User: What is the target, and where is its site?

Advisor: It is an oxidoreductase FAD/NAD(P)-binding domain-containing protein from Actinomycetes, possibly just one domain. The site spans an exposed strand edge, a largely nonpolar patch and charged flanks.

User: Here are the sequences.

Target: MADELPSGAEVEVRGPLGNWFVWRSEQTEPVLLVAGGSGFVPLAAMIRAHREAASRSPFHLLYSVRTPDDVWYRDHLADGDSCLDVRIVYTRQAPPGSTRAPGRLTPDDLDASAAGLQPNSPIYVCGPTGFVESAGDLLLDLGRDPATIRTERFG

Starting 63-residue minibinder: SIEAIYQRLLAIAREVAGDDTVEPSEFLENDDGSLIIVEKDGNEYLVFADPDGDVFVWEVVRR

Computed backbone of the complex, before any changes:
């Protein structure tokens, strides 16, 4: 696969701490996006790039927010994109009818969203520092290779 | 106010994009904060303010 030739598009999301989330449209491995609160903002840019490229690579989003009113781009996430699997979890208040009790991310949450990843699947984690540290520790405890985990944090 | 936040984020977006004429392609607000996106020369600049007023900038580069 060409690394810089124009046969595919590349998107870089550059964060305030200098970390880069890089995705290329010709990649086929599944990708996991883990968002804490407003950490979804830069990850949404990756989802937009994935859609713009009409990529068939499976994207999995695990999106942790306090309440349903805090969800960014809710209608956009519900657009029936067959290559985007969305799981939203709530730390303070879940919608009526939810089967998951409100709370911070658990190993079960990450295991469910990581189902179907390959050993080389990239994992992008973005959110407040405590969220990123906790999610990273859970991913390592689940056996994910640290080399595949990219983090961007704030606060 | 919503207008004050909008003008503040737009000013920052224009500064980081290096172009004081760009207009927002998006402006979104909820209880978690406010977001402006501007586009310049194929790049996007995501300017987000949290509820405490702290501002964060991401640059999305397409090649």
């Amino acid at each position: 696969m060409a690394d810089e030739l124009p046969s595919g598009a590349e998107v870089e999301v550059r964060g305030p701490l200098g970390n880069w989330f890089v995705w290329r449209s010709e990649q086929t491995e599944p990708v996991l996006l883990v968002a804490g609160g407003s950490g979804f903002v830069p990850l949404a840019a990756m989802i937009r790039a994935h859609r713009e490229a009409a990529s068939r690579s499976p994207f999995h989003l695990l999106y942790s927010v306090r309440t349903p009113d805090d969800v960014w781009y809710r209608d956009h996430l519900a657009d029936g994109d067959s290559c985007l699997d969305v799981r939203i979890v709530y730390t303070r208040q879940a919608p009526p009818g939810s089967t998951r009790a409100p709370g911070r991310l658990t190993p079960d949450d990450l295991d469910a969203s990581a189902a179907g990843l390959q050993p080389n699947s990239p994992i992008y984690v973005c959110g407040p520092t405590g969220f990123v540290e906790s999610a990273g520790d859970l991913l390592l405890d689940l056996g994910r290779d640290p080399a595949t985990i990219r983090t961007e944090r704030f606060g | 106010s919503i207008e004050a936040i909008y003008q503040r984020l737009l000013a920052i977006a224009r500064e980081v994009a290096g172009d004081d004429t760009v207009e927002p392609s998006e402006f979104l607000e909820n209880d978690d904060g406010s977001l402006i996106i501007v586009e310049k020369d194929g790049n996007e600049y995501l300017v987000f303010a949290d509820p405490d007023g702290d501002v964060f900038v991401w640059e999305v580069v397409r090649r």

How are changes judged?

Advisor: Each trial is compared with the working design, the best so far. All structures and binding outcomes are computed predictions, not measurements.

User: In the first trial, do E44Y and F48Y tend to improve or spoil binding?

Advisor: They tend to spoil predicted binding. The binder's Glu44 forms a salt bridge with target Arg48, and its Phe48 rests against target Ser38 and Trp72. Losing the charge or adding a hydroxyl could hurt, but the variant cannot be placed reliably.

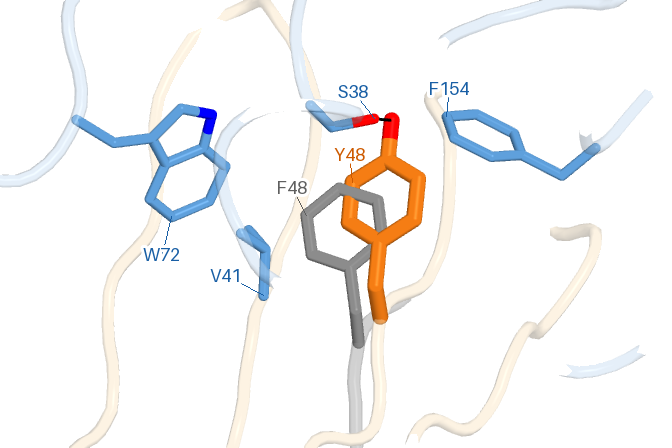
F48Y near target Ser38, Val41 and Trp72, with the old side chain gray, the new one orange and target residues blue. Only one of the repeated predictions is pictured each time, with dashes for its possible hydrogen bonds; the text counts only contacts that most of the models share.

User: Does L28I with R63N outperform the working design?

Advisor: No, it is predicted to underperform. Binder Leu28 lies against target Trp72 and Tyr73, while binder Arg63 bridges to target Glu10 and Glu12. Asparagine cannot form salt bridges, though the new arrangement is uncertain.

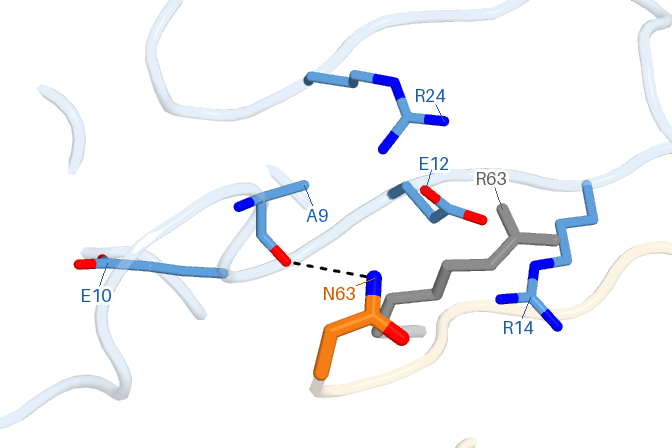
R63N near target Glu10, Glu12 and Arg14.

User: Has binding improved with S34F?

Advisor: No, predicted binding is on a par. Binder Ser34 only grazes target Trp72, and phenylalanine finds no lasting contact.

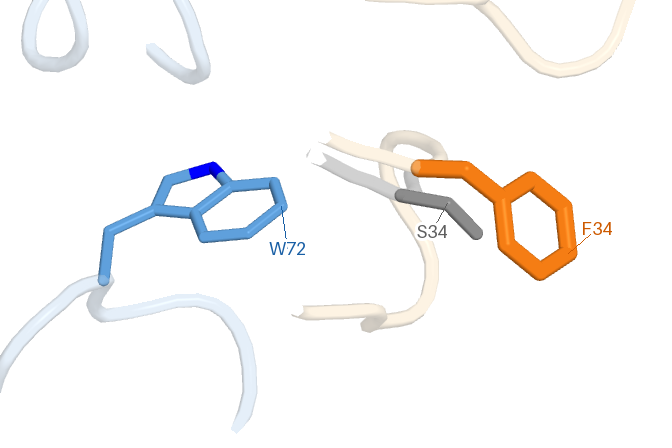
S34F near target Trp72.

User: Would you expect G33W to help engagement?

Advisor: No, it should hinder it. Binder Gly33 brushes target Trp72, and tryptophan leans against it. However, binder Asn30 loses both its Trp72 contact and its hydrogen bond to the target's Asp70 backbone, suggesting the bulky ring displaces a useful neighbour.

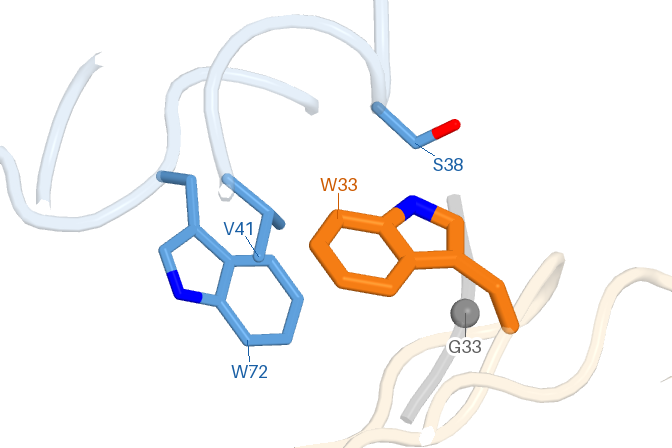
G33W near target Ser38, Val41 and Trp72.

User: Is binding lower or higher after I37R, E44R, W58F and V60L?

Advisor: Far lower, by prediction, with no dependable placement. Binder Ile37 is peripheral, Trp58 covers the target's nonpolar patch, including Val13, Pro16 and Pro42, and Val60 meets target Val13 and Ala45. Arginine replacing binder Glu44 might repel target Arg48, but no single change can be blamed.

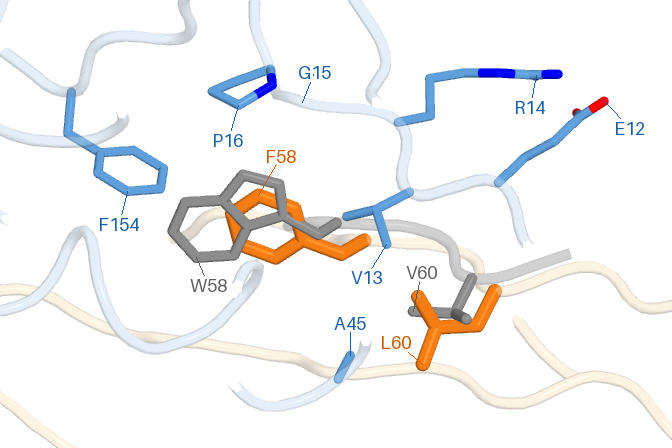
W58F and V60L near target Val13, Pro16 and Ala45.

User: How does binding shift, if at all, with N30D and L46S?

Advisor: It shifts downward in the prediction, leaving the pose uncertain. Aspartate puts negative charge where binder Asn30 meets target Asp70, and serine lacks the nonpolar bulk that binder Leu46 sets against target Val41. Either could matter.

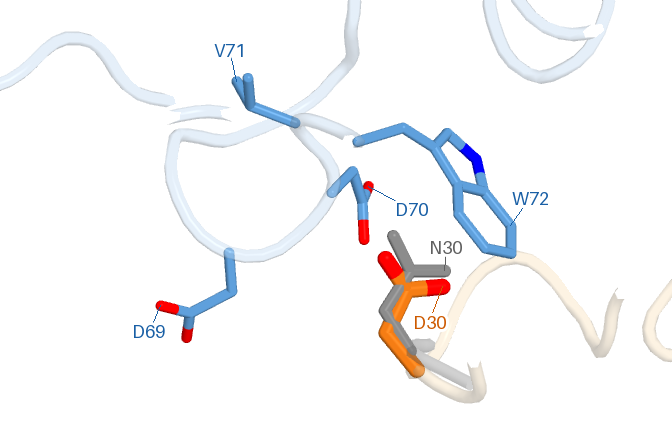
N30D, overlaid on the earlier design's pose, near target Asp69, Asp70 and Trp72.

User: Do E29I and W58Y tend to improve or spoil binding?

Advisor: Together they tend to spoil predicted binding. Binder Glu29 hardly reaches target Trp72, whereas Trp58 is central. With no trustworthy pose, the contacts cannot say which change matters.

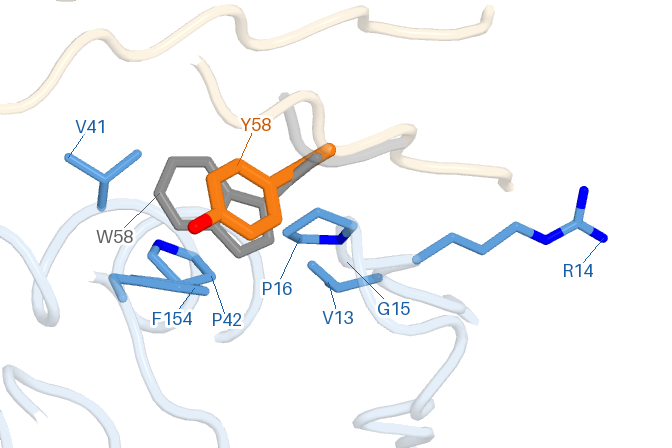
W58Y near target Val13, Pro16 and Pro42.

User: Does E39R with V61T outperform the working design?

Advisor: Yes, it is predicted to, and both changes carry forward. Binder Thr61 keeps valine's backbone hydrogen bond with target Glu12 but leaves target Arg14, as does binder Glu59's side chain. Binder Glu39 has no stable partner, and its replacement sits near the like-charged target Arg48. These contacts do not explain the gain.

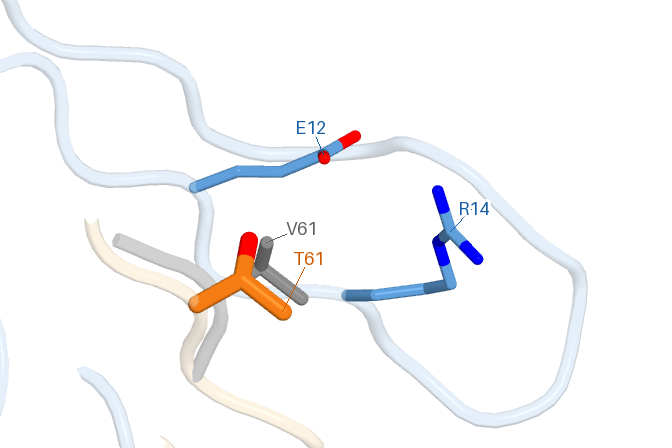
V61T near target Glu12 and Arg14.

User: Has binding improved in the trial with D32E, G42R, F48L and F56R?

Advisor: Yes, predicted binding improves, and all four join the working design. Binder Glu32 retains aspartate's salt bridge to target Arg66, and its longer chain also reaches target Asp70 and Trp72. In the binder, Leu48 keeps target Trp72 but loses Ser38, Arg56 stays against target Phe154, and position 42 remains unengaged. The extra reach may help, but this trial cannot isolate it.

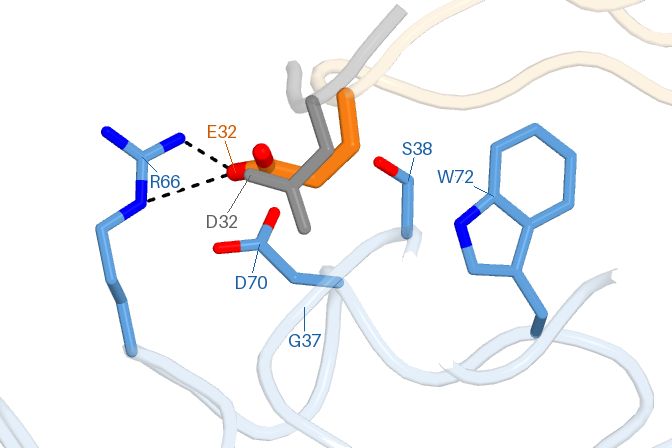
D32E near target Arg66, Asp70 and Trp72.

User: Would you expect N30D, E32R, G33W and L46F to help?

Advisor: No, they should hinder engagement severely, and no convincing complex emerges. Binder Asn30's bond to target Asp70 is at risk, Glu32's attraction to target Arg66 could become repulsion, and larger rings may crowd target Trp72 and Val41.

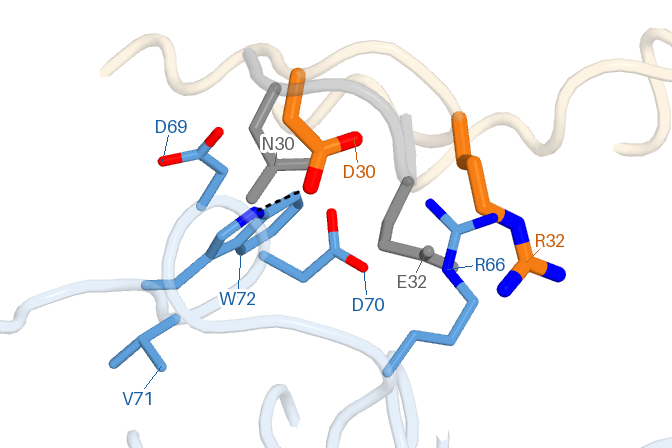
E32R and N30D near target Arg66, Asp70 and Trp72.

User: Is binding lower or higher after R39Y, E44F, E59A and R63A?

Advisor: Much lower, as modelled. The binder's alanines preserve backbone bonds with target Arg14 and Glu10, but its salt bridges from Arg63 to target Glu10 and Glu12, and from Glu44 to target Arg48, disappear. Neither new aromatic finds a partner. Binder Glu26 picks up target Arg48, apparently without compensating.

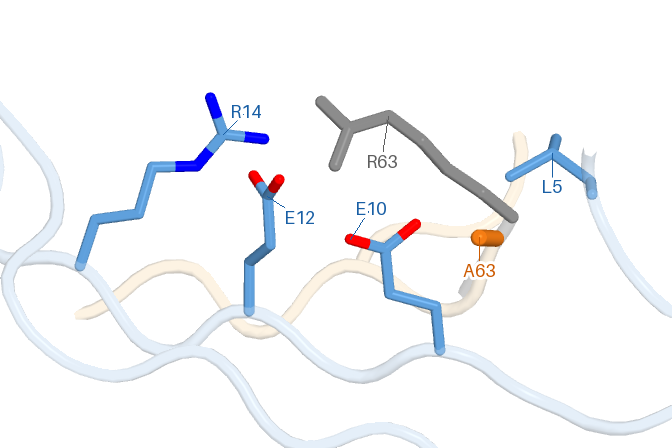
R63A near target Glu10, Glu12 and Arg14.

User: How does binding shift with R56V?

Advisor: Predicted binding doesn't shift appreciably. Binder position 56 trades target Phe154 for Pro16, so arginine seems dispensable here. The working design keeps it.

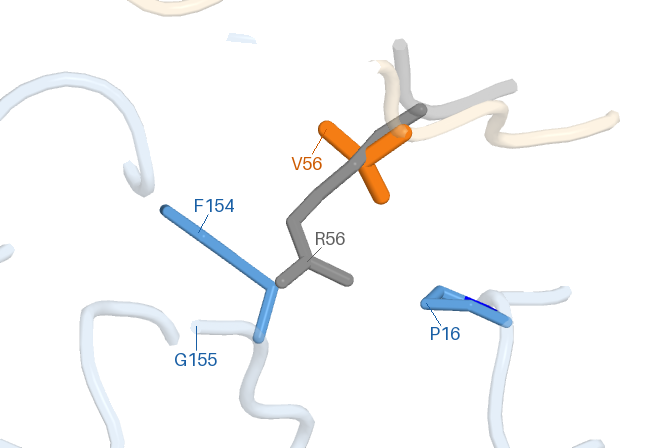
R56V near target Pro16 and Phe154.

User: Does W58Y alone tend to improve or spoil binding?

Advisor: It tends to improve predicted binding, and it carries forward. Binder Tyr58 gives up tryptophan's contacts with target Val13 and Val41, keeps Pro42, and gains Gly15 and Pro16. Binder Leu48 now reaches target Val41, while binder Arg56 and Asp31 hydrogen-bond to target Ser38 and Arg66, respectively. The smaller ring may let its neighbours settle. The earlier loss with tyrosine could reflect E29I or the different background.

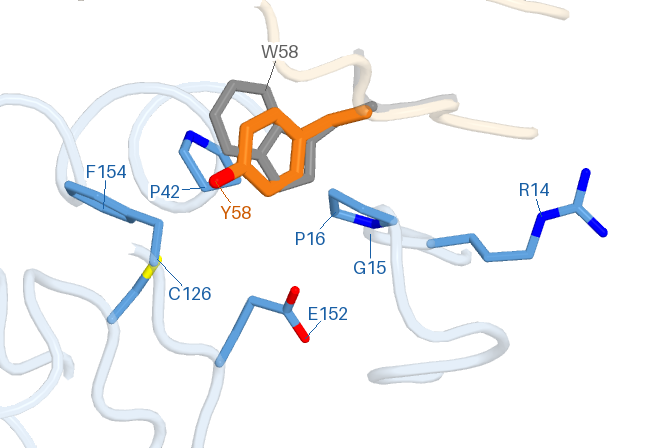
W58Y near target Gly15, Pro16 and Pro42.

User: Does E32K with R62H outperform the working design?

Advisor: No, it is predicted to underperform badly. Binder Lys32 faces target Arg66 with like charge, replacing a salt bridge. Binder His62 touches target Leu5 and Val11 but loses arginine's bridge to target Glu52. Hydrogen bonds from binder Asn30 and Asp31 also vanish.

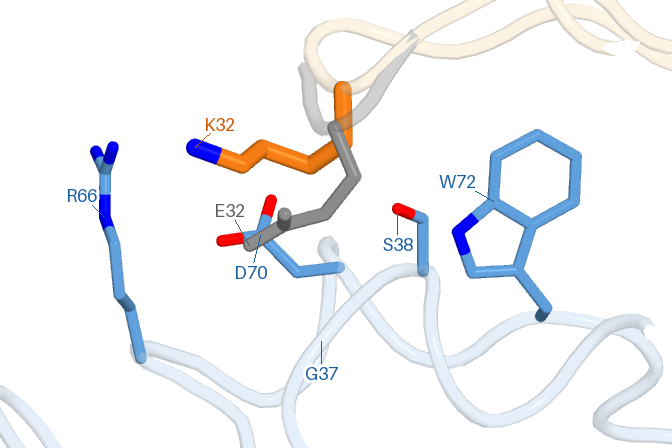
E32K near target Arg66, Asp70 and Trp72.

User: Has binding improved with E26D?

Advisor: No, modelled binding is on a par. Binder Asp26 no longer nestles against target Tyr73 but keeps the hydrogen bond, which may suffice. Glutamate stays.

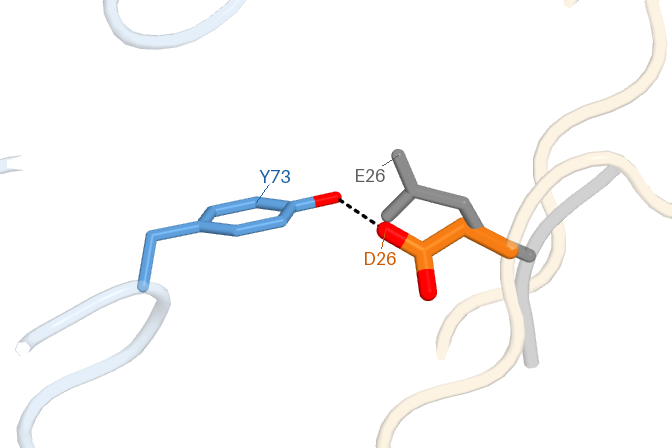
E26D near target Tyr73.

User: Would you expect R56F and T61V to help?

Advisor: No, restoring these starting residues should hinder engagement greatly. Binder Phe56 touches target Pro16 and Phe154 but loses the hydrogen bond to target Ser38, while binder Val61 regains target Arg14. Extra packing is apparently not enough, and the contacts leave the size of the loss unexplained.

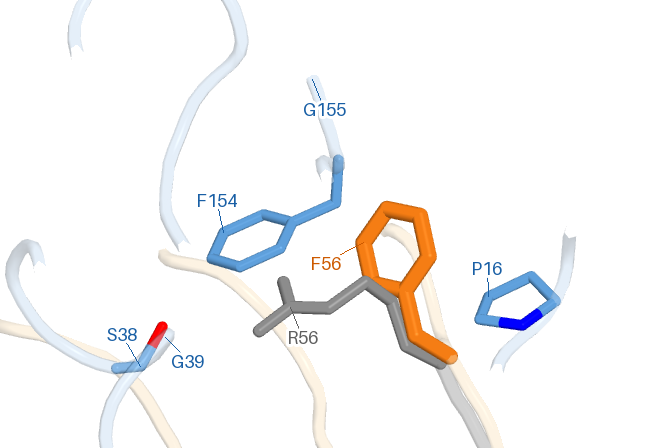
R56F near target Pro16, Ser38 and Phe154.

User: Is binding lower or higher after N30R, D31S, L35M and E44V?

Advisor: Far lower in the prediction, with the placement unresolved. The changes touch the binder's Asn30 and Asp31, bonded to target Asp70 and Arg66, and its Leu35, seated against target Val41 and Trp72. They also remove the salt bridge to target Arg48. Their individual effects are unknown.

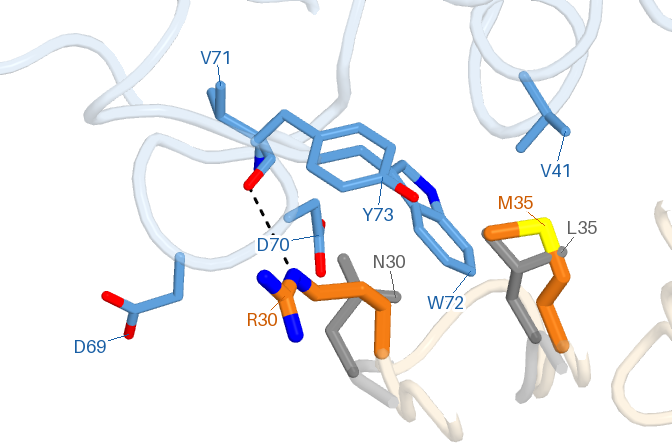
N30R and L35M near target Val41, Asp70 and Trp72.

User: Which design comes out best?

Advisor: The one carrying D32E, E39R, G42R, F48L, F56R, W58Y and V61T. It is predicted to bind far better than the start, with a confidently modelled interface.

Its sequence: SIEAIYQRLLAIAREVAGDDTVEPSEFLENDEGSLIIVRKDRNEYLVLADPDGDVRVYEVTRR

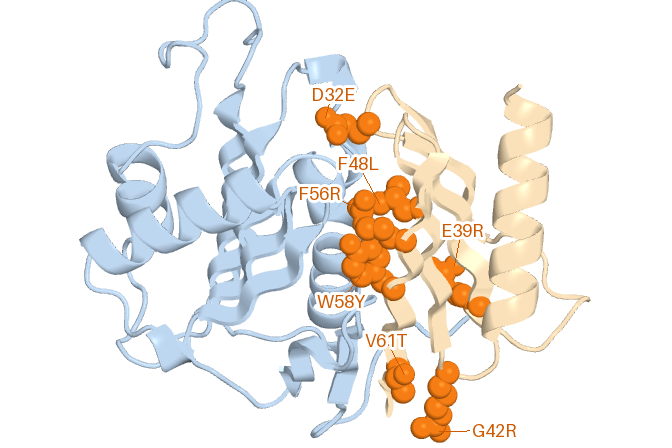
The whole final complex, with the target pale blue, the binder pale orange and side chains that differ from the start as orange spheres.

User: What does this target want from a binder?

Advisor: The predictions favor a strand whose positions 59, 61 and 63 pair through the backbone with target Arg14, Glu12 and Glu10. They favor binder leucines at 28, 35, 46 and 48 over target Val41, Trp72 and Tyr73, and, in this background, Tyr58 against target Pro16 and Pro42.

Around that core, they favor complementary polar groups: binder Asn30 at target Asp70's backbone, Glu32 facing target Arg66, Glu44 facing target Arg48, Arg62 facing target Glu52, and Arg63 facing target Glu10 and Glu12. Most of this evidence comes from combined changes, so individual contributions remain inferred.

Binder positions 26, 34 and 56 each tolerate the lone substitution tried. The predictions argue against tryptophan at 33, positive charge at 32, restoring Phe56 and Val61 together, and stripping away the flanking salt bridges.